User: The target is a DUF4488 domain-containing protein from Ornithobacterium rhinotracheale.

Target sequence: MMKKIFFVFVAVFGIMLNAQEASKHIPISKDLVGFWQQRYIIQTANGEKKLKSSGNYKVINPDGTYYTFMIVAPRNSDIQVPIILQYGTYELIDDTHFNEHIIDHNNPKFVNTNSQLRYKKMDDNMILQEYKNEKGVWIPEIWRRADFKIDPIKTENKSSTSF

Starting minibinder: MRIEVGVLPFKDDEGVDYVQVTVFIYDDDDDDDYPDMQYTLVVEAGDKERLVRALVRAVQAREYDLALELLKELLED

Predicted complex (target, then binder):
């Protein structure tokens, strides 16, 4: 019961990718756009503070789309599966504020709602992102740019095109 | 079972002090980044501060049954 998989996000993920290709003139924040992993401050057994990685990720695209996902690793498996938790569109209000329109969410209360957000650059690879909760309080989240190693796709020989 | 807790103090725009409390629960003792359960709650700094400190101390002492009871009390707000 504690491990839940939200399959409904898979089909909509494809729709978001198509919408991304269509957008051209949306204002872009280079400090906000990116692939982010949420970080948490935790207390160790010795009382020290440690910055912990999480399985929670957010993709903020330049075309005005975003989604969040979590990584699920079934027990005794080398396979990791991304599960979409929410997605939608966003609109910059100013250099530090943006709104999200939530198209779908793992909590049905938030489907087709709007969320107010703001952000502040902490360094080149970290932002503080805040969302405004129902009581009007800005709730902080620490996000770090995800370290992905991307091997370039090898260009095939043009033999298939040289009939 | 392993439990970790995080505490992040912050202020709102009016200067009111809050604490964000995050609890991570792992089914096994493996060191990974993917908890089986995560709870996040926000309390005004003076409101439930004693209960939050008790939760942090219970986790640090690896008294996980007590930590779960304290977490339930925080969530029942």
């Amino acid at each position: 019961m504690m491990k839940k998989i939200f399959f409904v996000f898979v089909a909509v993920f494809g729709i978001m990718l198509n919408a991304q290709e269509a957008s051209k003139h949306i204002p872009i924040s280079k400090d906000l756009v990116g692939f982010w992993q949420q970080r948490y401050i935790i207390q160790t057994a010795n009382g020290e503070k440690k910055l912990k990685s999480s399985g929670n990720y957010k993709v903020i695209n330049p075309d005005g789309t975003y989604y969040t996902f979590m990584i699920v690793a079934p027990r005794n498996s080398d396979i990791q599966v991304p599960i979409i938790l929410q997605y939608g569109t966003y609109e910059l209000i100013d250099d530090t504020h943006f709104n999200e329109h939530i198209i779908d969410h793992n909590n049905p209360k938030f489907v087709n709602t709007n969320s107010q957000l703001r952000y502040k650059k902490m360094d080149d690879n970290m932002i503080l992102q805040e969302y405004k909760n129902e009581k009007g309080v800005w709730i902080p989240e620490i996000w770090r740019r995800a370290d992905f190693k991307i091997d370039p796709i090898k260009t095939e020989n043009k033999s298939s095109t040289s009939f | 079972m392993r439990i970790e807790v995080g505490v992040l103090p912050f202020k709102d725009d009016e200067g009111v002090d809050y604490v964000q409390v995050t609890v991570f629960i792992y089914d096994d003792d493996d060191d990974d980044d993917y908890p089986d359960m995560q709870y996040t709650l926000v309390v005004e700094a003076g409101d439930k501060e004693r209960l939050v400190r008790a939760l942090v101390r219970a986790v640090q002492a690896r008294e996980y049954d007590l930590a779960l009871e304290l977490l339930k009390e925080l969530l029942e707000d």

Expert: All the structures and binding outcomes here are computed predictions, not measurements.

User: Should D65E in the binder count as a gain-of-binding variant?

Expert: No, predicted binding is neutral. Neither side chain makes steady target contact from this spot in helix 2, although binder Y34 gains a hydrogen bond to target Y57 elsewhere. The starting design remains the incumbent.

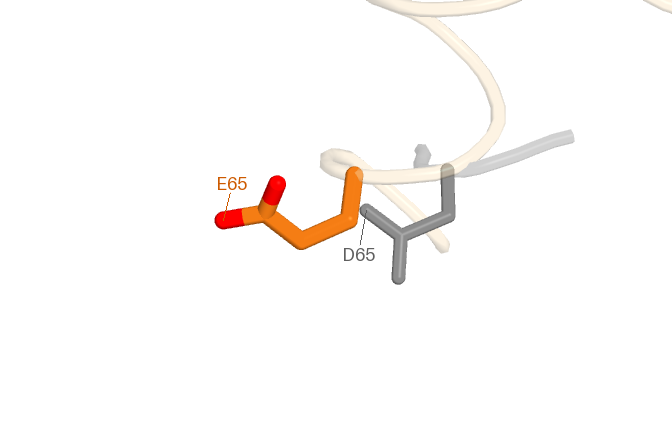
D65E, with no target residue close enough to draw; close-ups show old side chains in gray, new ones in orange and target residues in blue. Dashes in these pictures mark polar contacts in a single prediction; the description keeps to bonds found in a majority of the models.

User: Could T40V give the binder a tighter hold?

Expert: No, the modelled hold is looser. The threonine in strand 3 has no steady target contact, while valine rests against target Y40. That added contact doesn't explain the loss, and the swap is dropped.

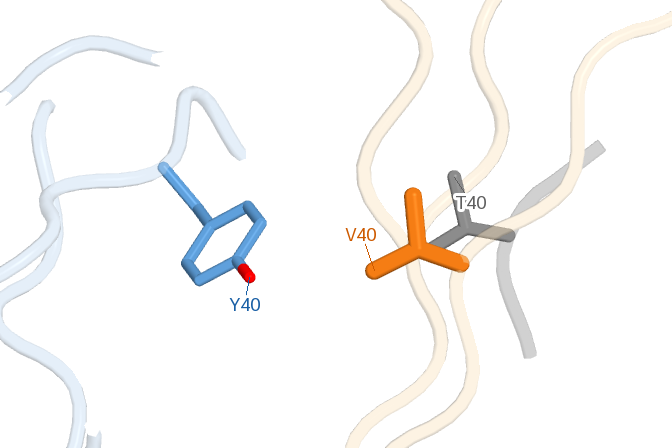
T40V beside target Y40.

User: Is Y26K/D32E/V42A tolerated without loss of affinity?

Expert: No, predicted affinity falls. Binder position 26, in strand 2, loses its hydrogen bond to target K52, and the smaller alanine in strand 3 only grazes target I139, where valine packed. The loop glutamate just brushes target K52 and Q80. Either weakened contact could matter, and the incumbent stays.

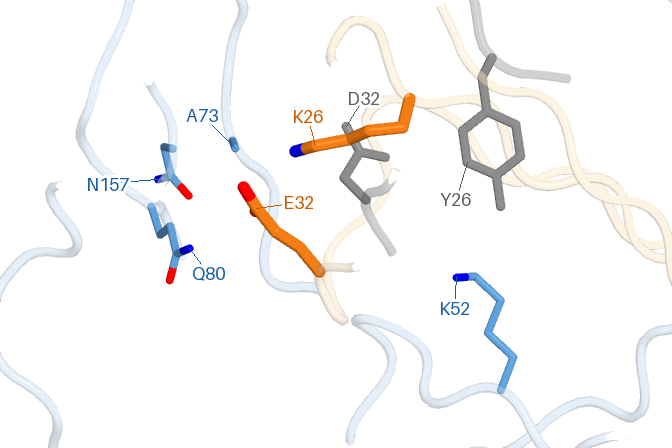
D32E and Y26K with target K52, A73 and Q80.

User: Does Q20K/I25V/D27E make the binder less effective?

Expert: No, it is predicted to bind more effectively, and becomes the incumbent. In strand 2, lysine keeps glutamine's hydrogen bond to the backbone of target P140 and adds packing on I139, plausibly through its long carbon chain. Position 25 stays out of contact, the loop glutamate skims target R75, and binder Y34 gains packing on target A73. No single swap can take the credit.

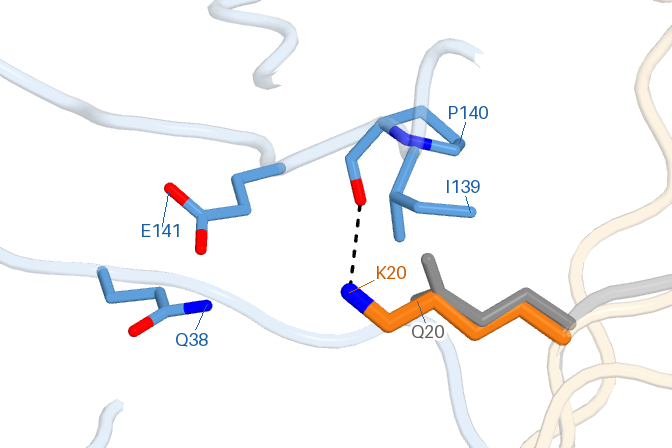
Q20K with target Q38, I139, P140 and E141.

User: Is F24Y/D28E/D33H a poorer binder than the incumbent?

Expert: Yes, much poorer in the prediction, so it is discarded. Binder F24, in strand 2, packs against target Y40, I42 and K52, but tyrosine keeps only Y40, perhaps because its hydroxyl suits the greasy patch badly. In the loop, position 28 trades a salt bridge with target R75 for simple packing, and histidine lightly touches target S53 and G55. Binder T22 also loses target Y40.

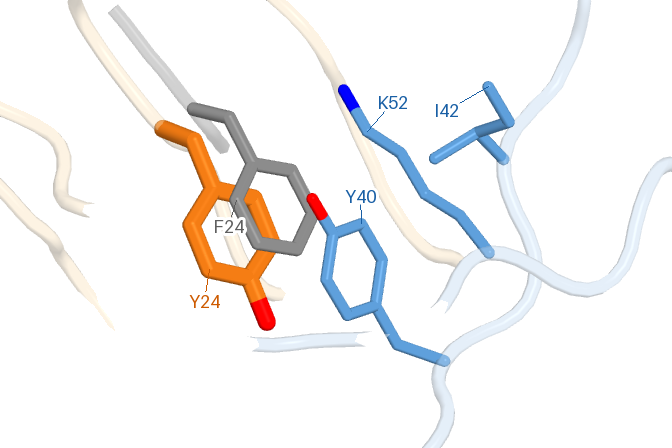
F24Y with target Y40, I42 and K52.

User: What's the likely effect of D13R?

Expert: A large predicted loss in binding. The binder's loop aspartate forms a salt bridge with target R118, and arginine puts a positive charge there instead. Repulsion probably replaces attraction, while binder F24 and Y34 also shed some packing. D13 stays.

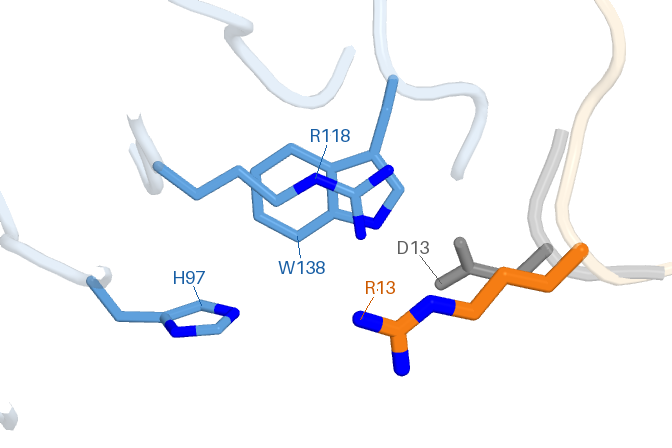
D13R with target H97, R118 and W138.

User: Does Q60N count as a gain in binding?

Expert: No, the computed effect is neutral. The shorter amide in helix 1 still packs on target A45 but loses the hydrogen bond to the T44 backbone, which therefore seems dispensable. The incumbent keeps Q60.

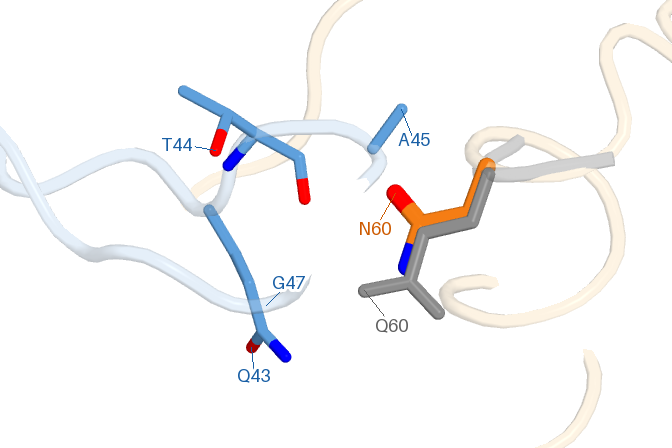
Q60N with target Q43, T44 and A45.

User: Could E4G tighten the hold on the target?

Expert: No, the predicted hold is far looser, and the model can no longer place the binder reliably. Glycine removes the salt bridge from strand 1 to target K52, and its flexibility may also unsettle a strand that pairs with the target's backbone. E4 stays.

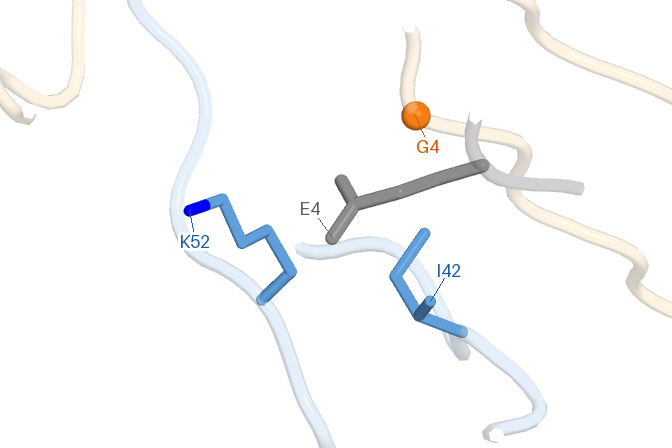
E4G with target I42 and K52.

User: Is F24I/Y34D/Q60E tolerated?

Expert: No, predicted affinity drops sharply and the binder shifts position. Isoleucine keeps only target Y40 from phenylalanine's contacts. The loop tyrosine lay against target G55, I71 and A73, whereas aspartate just hydrogen-bonds to Q80. Position 60 loses its bond to target T44. Removing the aromatic rings is a plausible cause, though not isolated, and the incumbent stands.

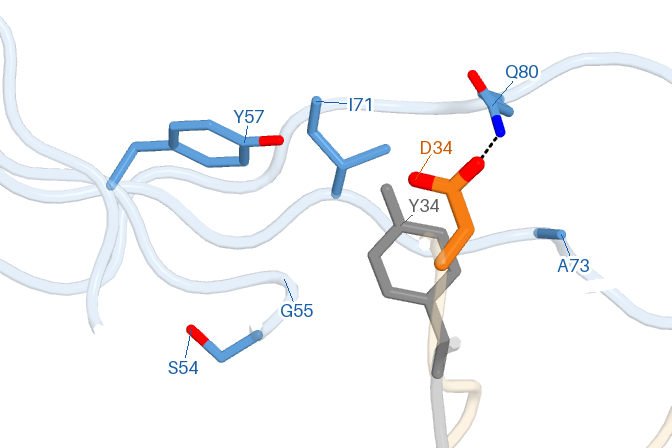
Y34D with target G55, I71, A73 and Q80.

User: Does D33N render the binder less effective?

Expert: No, it is modelled as equally effective. Neither residue steadily touches the target from this loop position, so the charge appears unimportant. The swap is not kept.

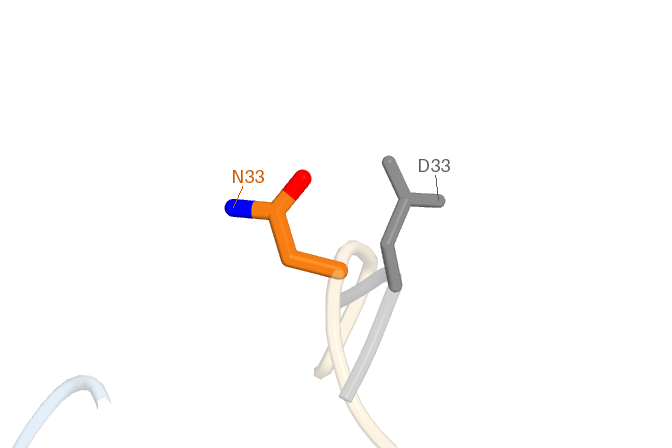
D33N, with no target residue close enough to draw.

User: Is R50D/L51I/E73K a poorer binder?

Expert: No, it is predicted to be equivalent. Positions 50 and 51 in helix 1 and 73 in helix 2 lack steady target contact before and after, which may be why even charge reversals pass. The incumbent is unchanged.

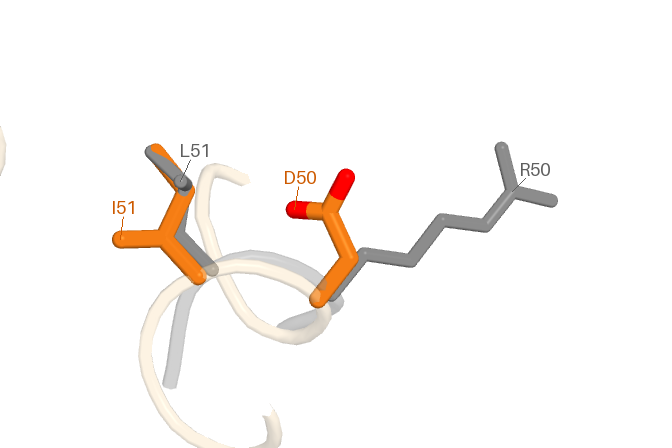
R50D and L51I, with no target residue close enough to draw.

User: What is D36F likely to do?

Expert: It gives a predicted gain in binding and becomes the incumbent. In strand 3, a salt bridge to target R75 gives way to a ring packed against that arginine. Arginine's flat, charged group and carbon chain can suit an aromatic partner, while exposed salt bridges often add little. Binder V7 also gains a backbone hydrogen bond with target I41, though K20, F24 and Y34 lose some packing.

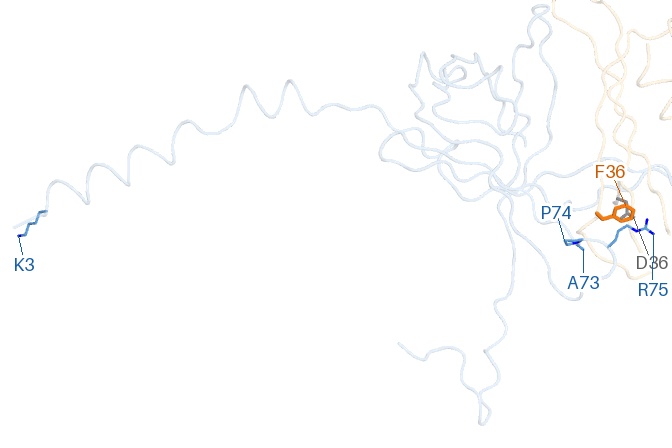
D36F with target A73, P74 and R75.

User: Should D13E/Y34F/F36L be considered a gain-of-binding variant?

Expert: No, it loses heavily in predicted binding and is dropped. Glutamate preserves the salt bridge to target R118 but not the hydrogen bond D13 now makes to W138. Phenylalanine at 34 keeps target G55 and I71, but loses V72, Q80 and the hydrogen bond to Y57. Leucine lets go of target R75. These conservative swaps each cost contact, so the blame can't be assigned.

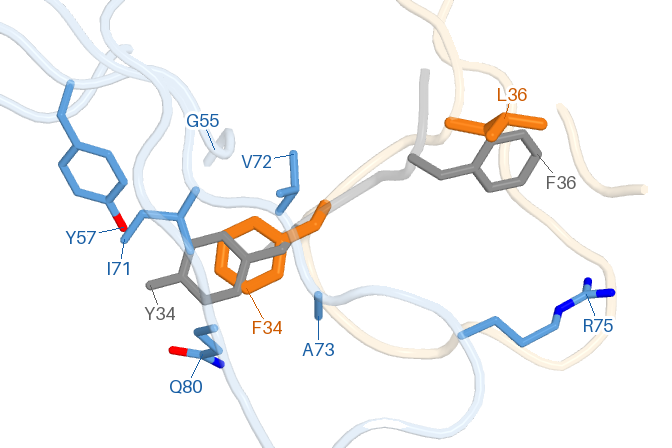
Y34F and F36L with target G55, Y57, I71 and R75.

User: Could E27Q give a tighter hold?

Expert: No, the modelled hold stays similar. Like the incumbent's glutamate, glutamine packs on target R75 and hydrogen-bonds to the N76 backbone, so the charge seems unnecessary. E27 remains.

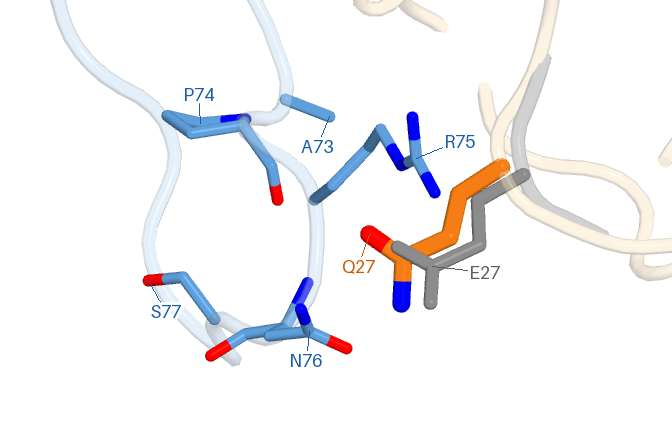
E27Q with target P74, R75 and N76.

User: Is V7T tolerated without losing affinity?

Expert: Yes, with predicted affinity about unchanged. Valine in strand 1 pairs with the backbone of target I41 and packs on Q43, while threonine only brushes both. The contacts don't explain why this costs so little. The incumbent keeps valine.

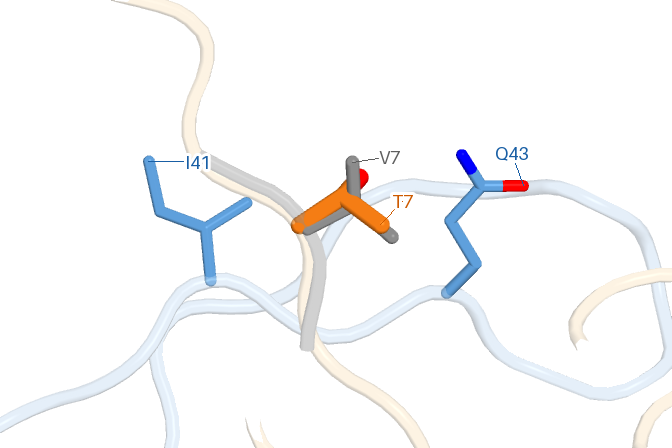
V7T with target I41 and Q43.

User: Does Y34V/F36D/Q38F make the binder less effective?

Expert: Yes, less effective by prediction, so it is set aside. Valine loses tyrosine's whole patch on the target, and aspartate exchanges ring packing on target R75 for the earlier salt bridge. In strand 3, binder Q38 hydrogen-bonds to target Y40 and N56, which phenylalanine's side chain cannot do. New contacts from binder K20, F24 and D33 apparently don't compensate.

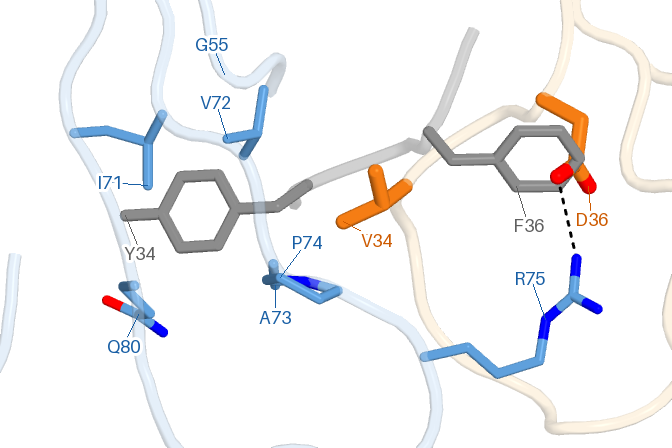
Y34V and F36D with target G55, I71, A73 and R75.

User: Is E27D a poorer binder than the incumbent?

Expert: No, the prediction is equivalent, and E27 stays. Aspartate still packs on target R75, with a salt bridge to it replacing the bond to N76. This reversion hints that D27E was not behind the earlier gain, although the binder has changed since.

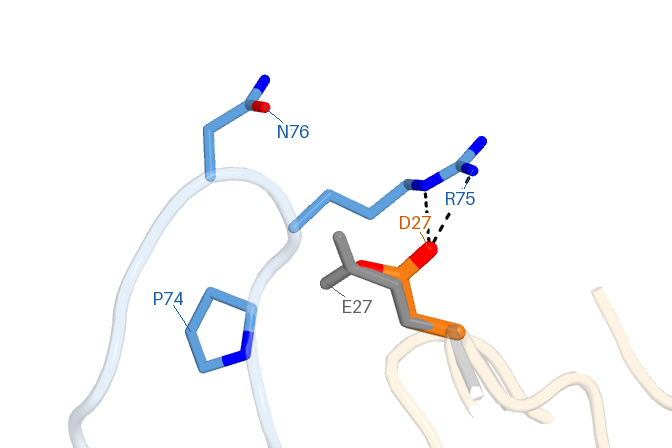
E27D with target P74, R75 and N76.

User: What's the likely effect of Y26D?

Expert: A large computed loss, so Y26 stays. The tyrosine now only grazes target K52, and aspartate has no steady contact, which hardly explains so big a drop. Binder V7, F10 and E27 also lose packing, so the ring may support the binder's sheet, where aspartate is generally a poor fit.

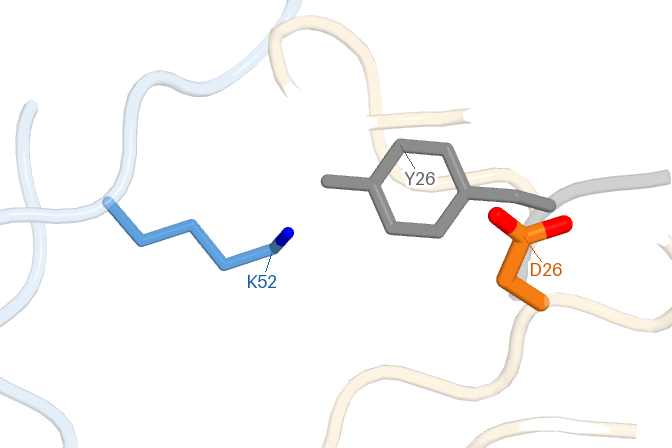
Y26D beside target K52.

User: Would D12S/F36D/T40V count as a gain in binding?

Expert: No, it is predicted to lose binding, and the incumbent holds. Position 12, in strand 1, skims target V137 either way, and valine at 40 makes no steady contact. Position 36 loses target R75, and binder E27 loses R75 and N76. The result fits the earlier single swaps favoring F36 and T40.

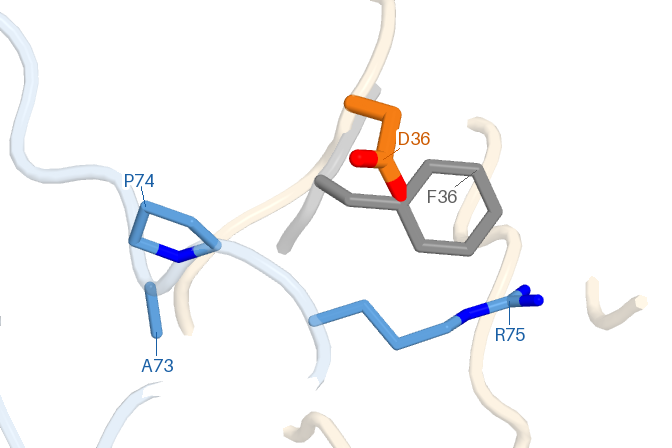
F36D with target A73, P74 and R75.

User: Which design comes out best overall?

Expert: The one carrying Q20K/I25V/D27E/D36F, which is predicted to bind far better than the start and has a confidently modelled interface.

Final sequence: MRIEVGVLPFKDDEGVDYVKVTVFVYEDDDDDDYPFMQYTLVVEAGDKERLVRALVRAVQAREYDLALELLKELLED

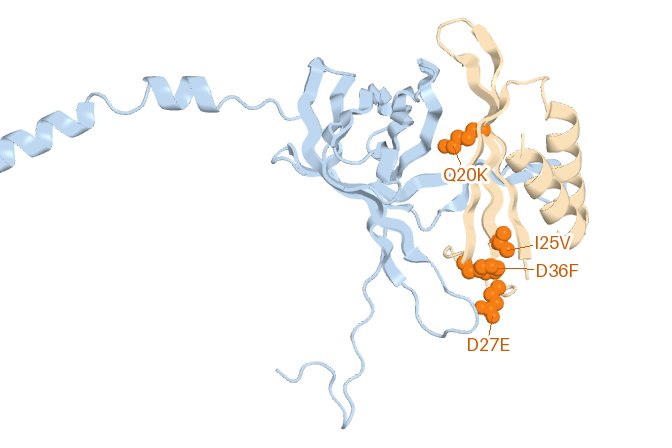
The final complex, with the target pale blue, the binder pale orange and side chains that differ from the start as orange spheres.

User: What does this target want from a binder?

Expert: The predictions favor a binder strand paired with the backbone of target I41 and Q43, with acidic side chains at binder positions 4 and 13 facing target K52 and R118. They favor aromatic rings at binder F24 against target Y40 and I42, at Y34 against the patch around G55, Y57 and I71, and at F36 against R75. The evidence for F24 and Y34 comes only from combined swaps.

In the final model, binder L8, F10, Y18 and V42 cover the target's nonpolar V137, I139 and P140, while K20 and Q38 supply hydrogen bonds. Binder Y26 and T40 appear worth keeping despite little direct contact, whereas positions 27, 33 and 65 accept similar residues. The predictions argue against a positive charge facing target R118, glycine at binder position 4, aspartate at 26, and trading the interface rings for smaller side chains.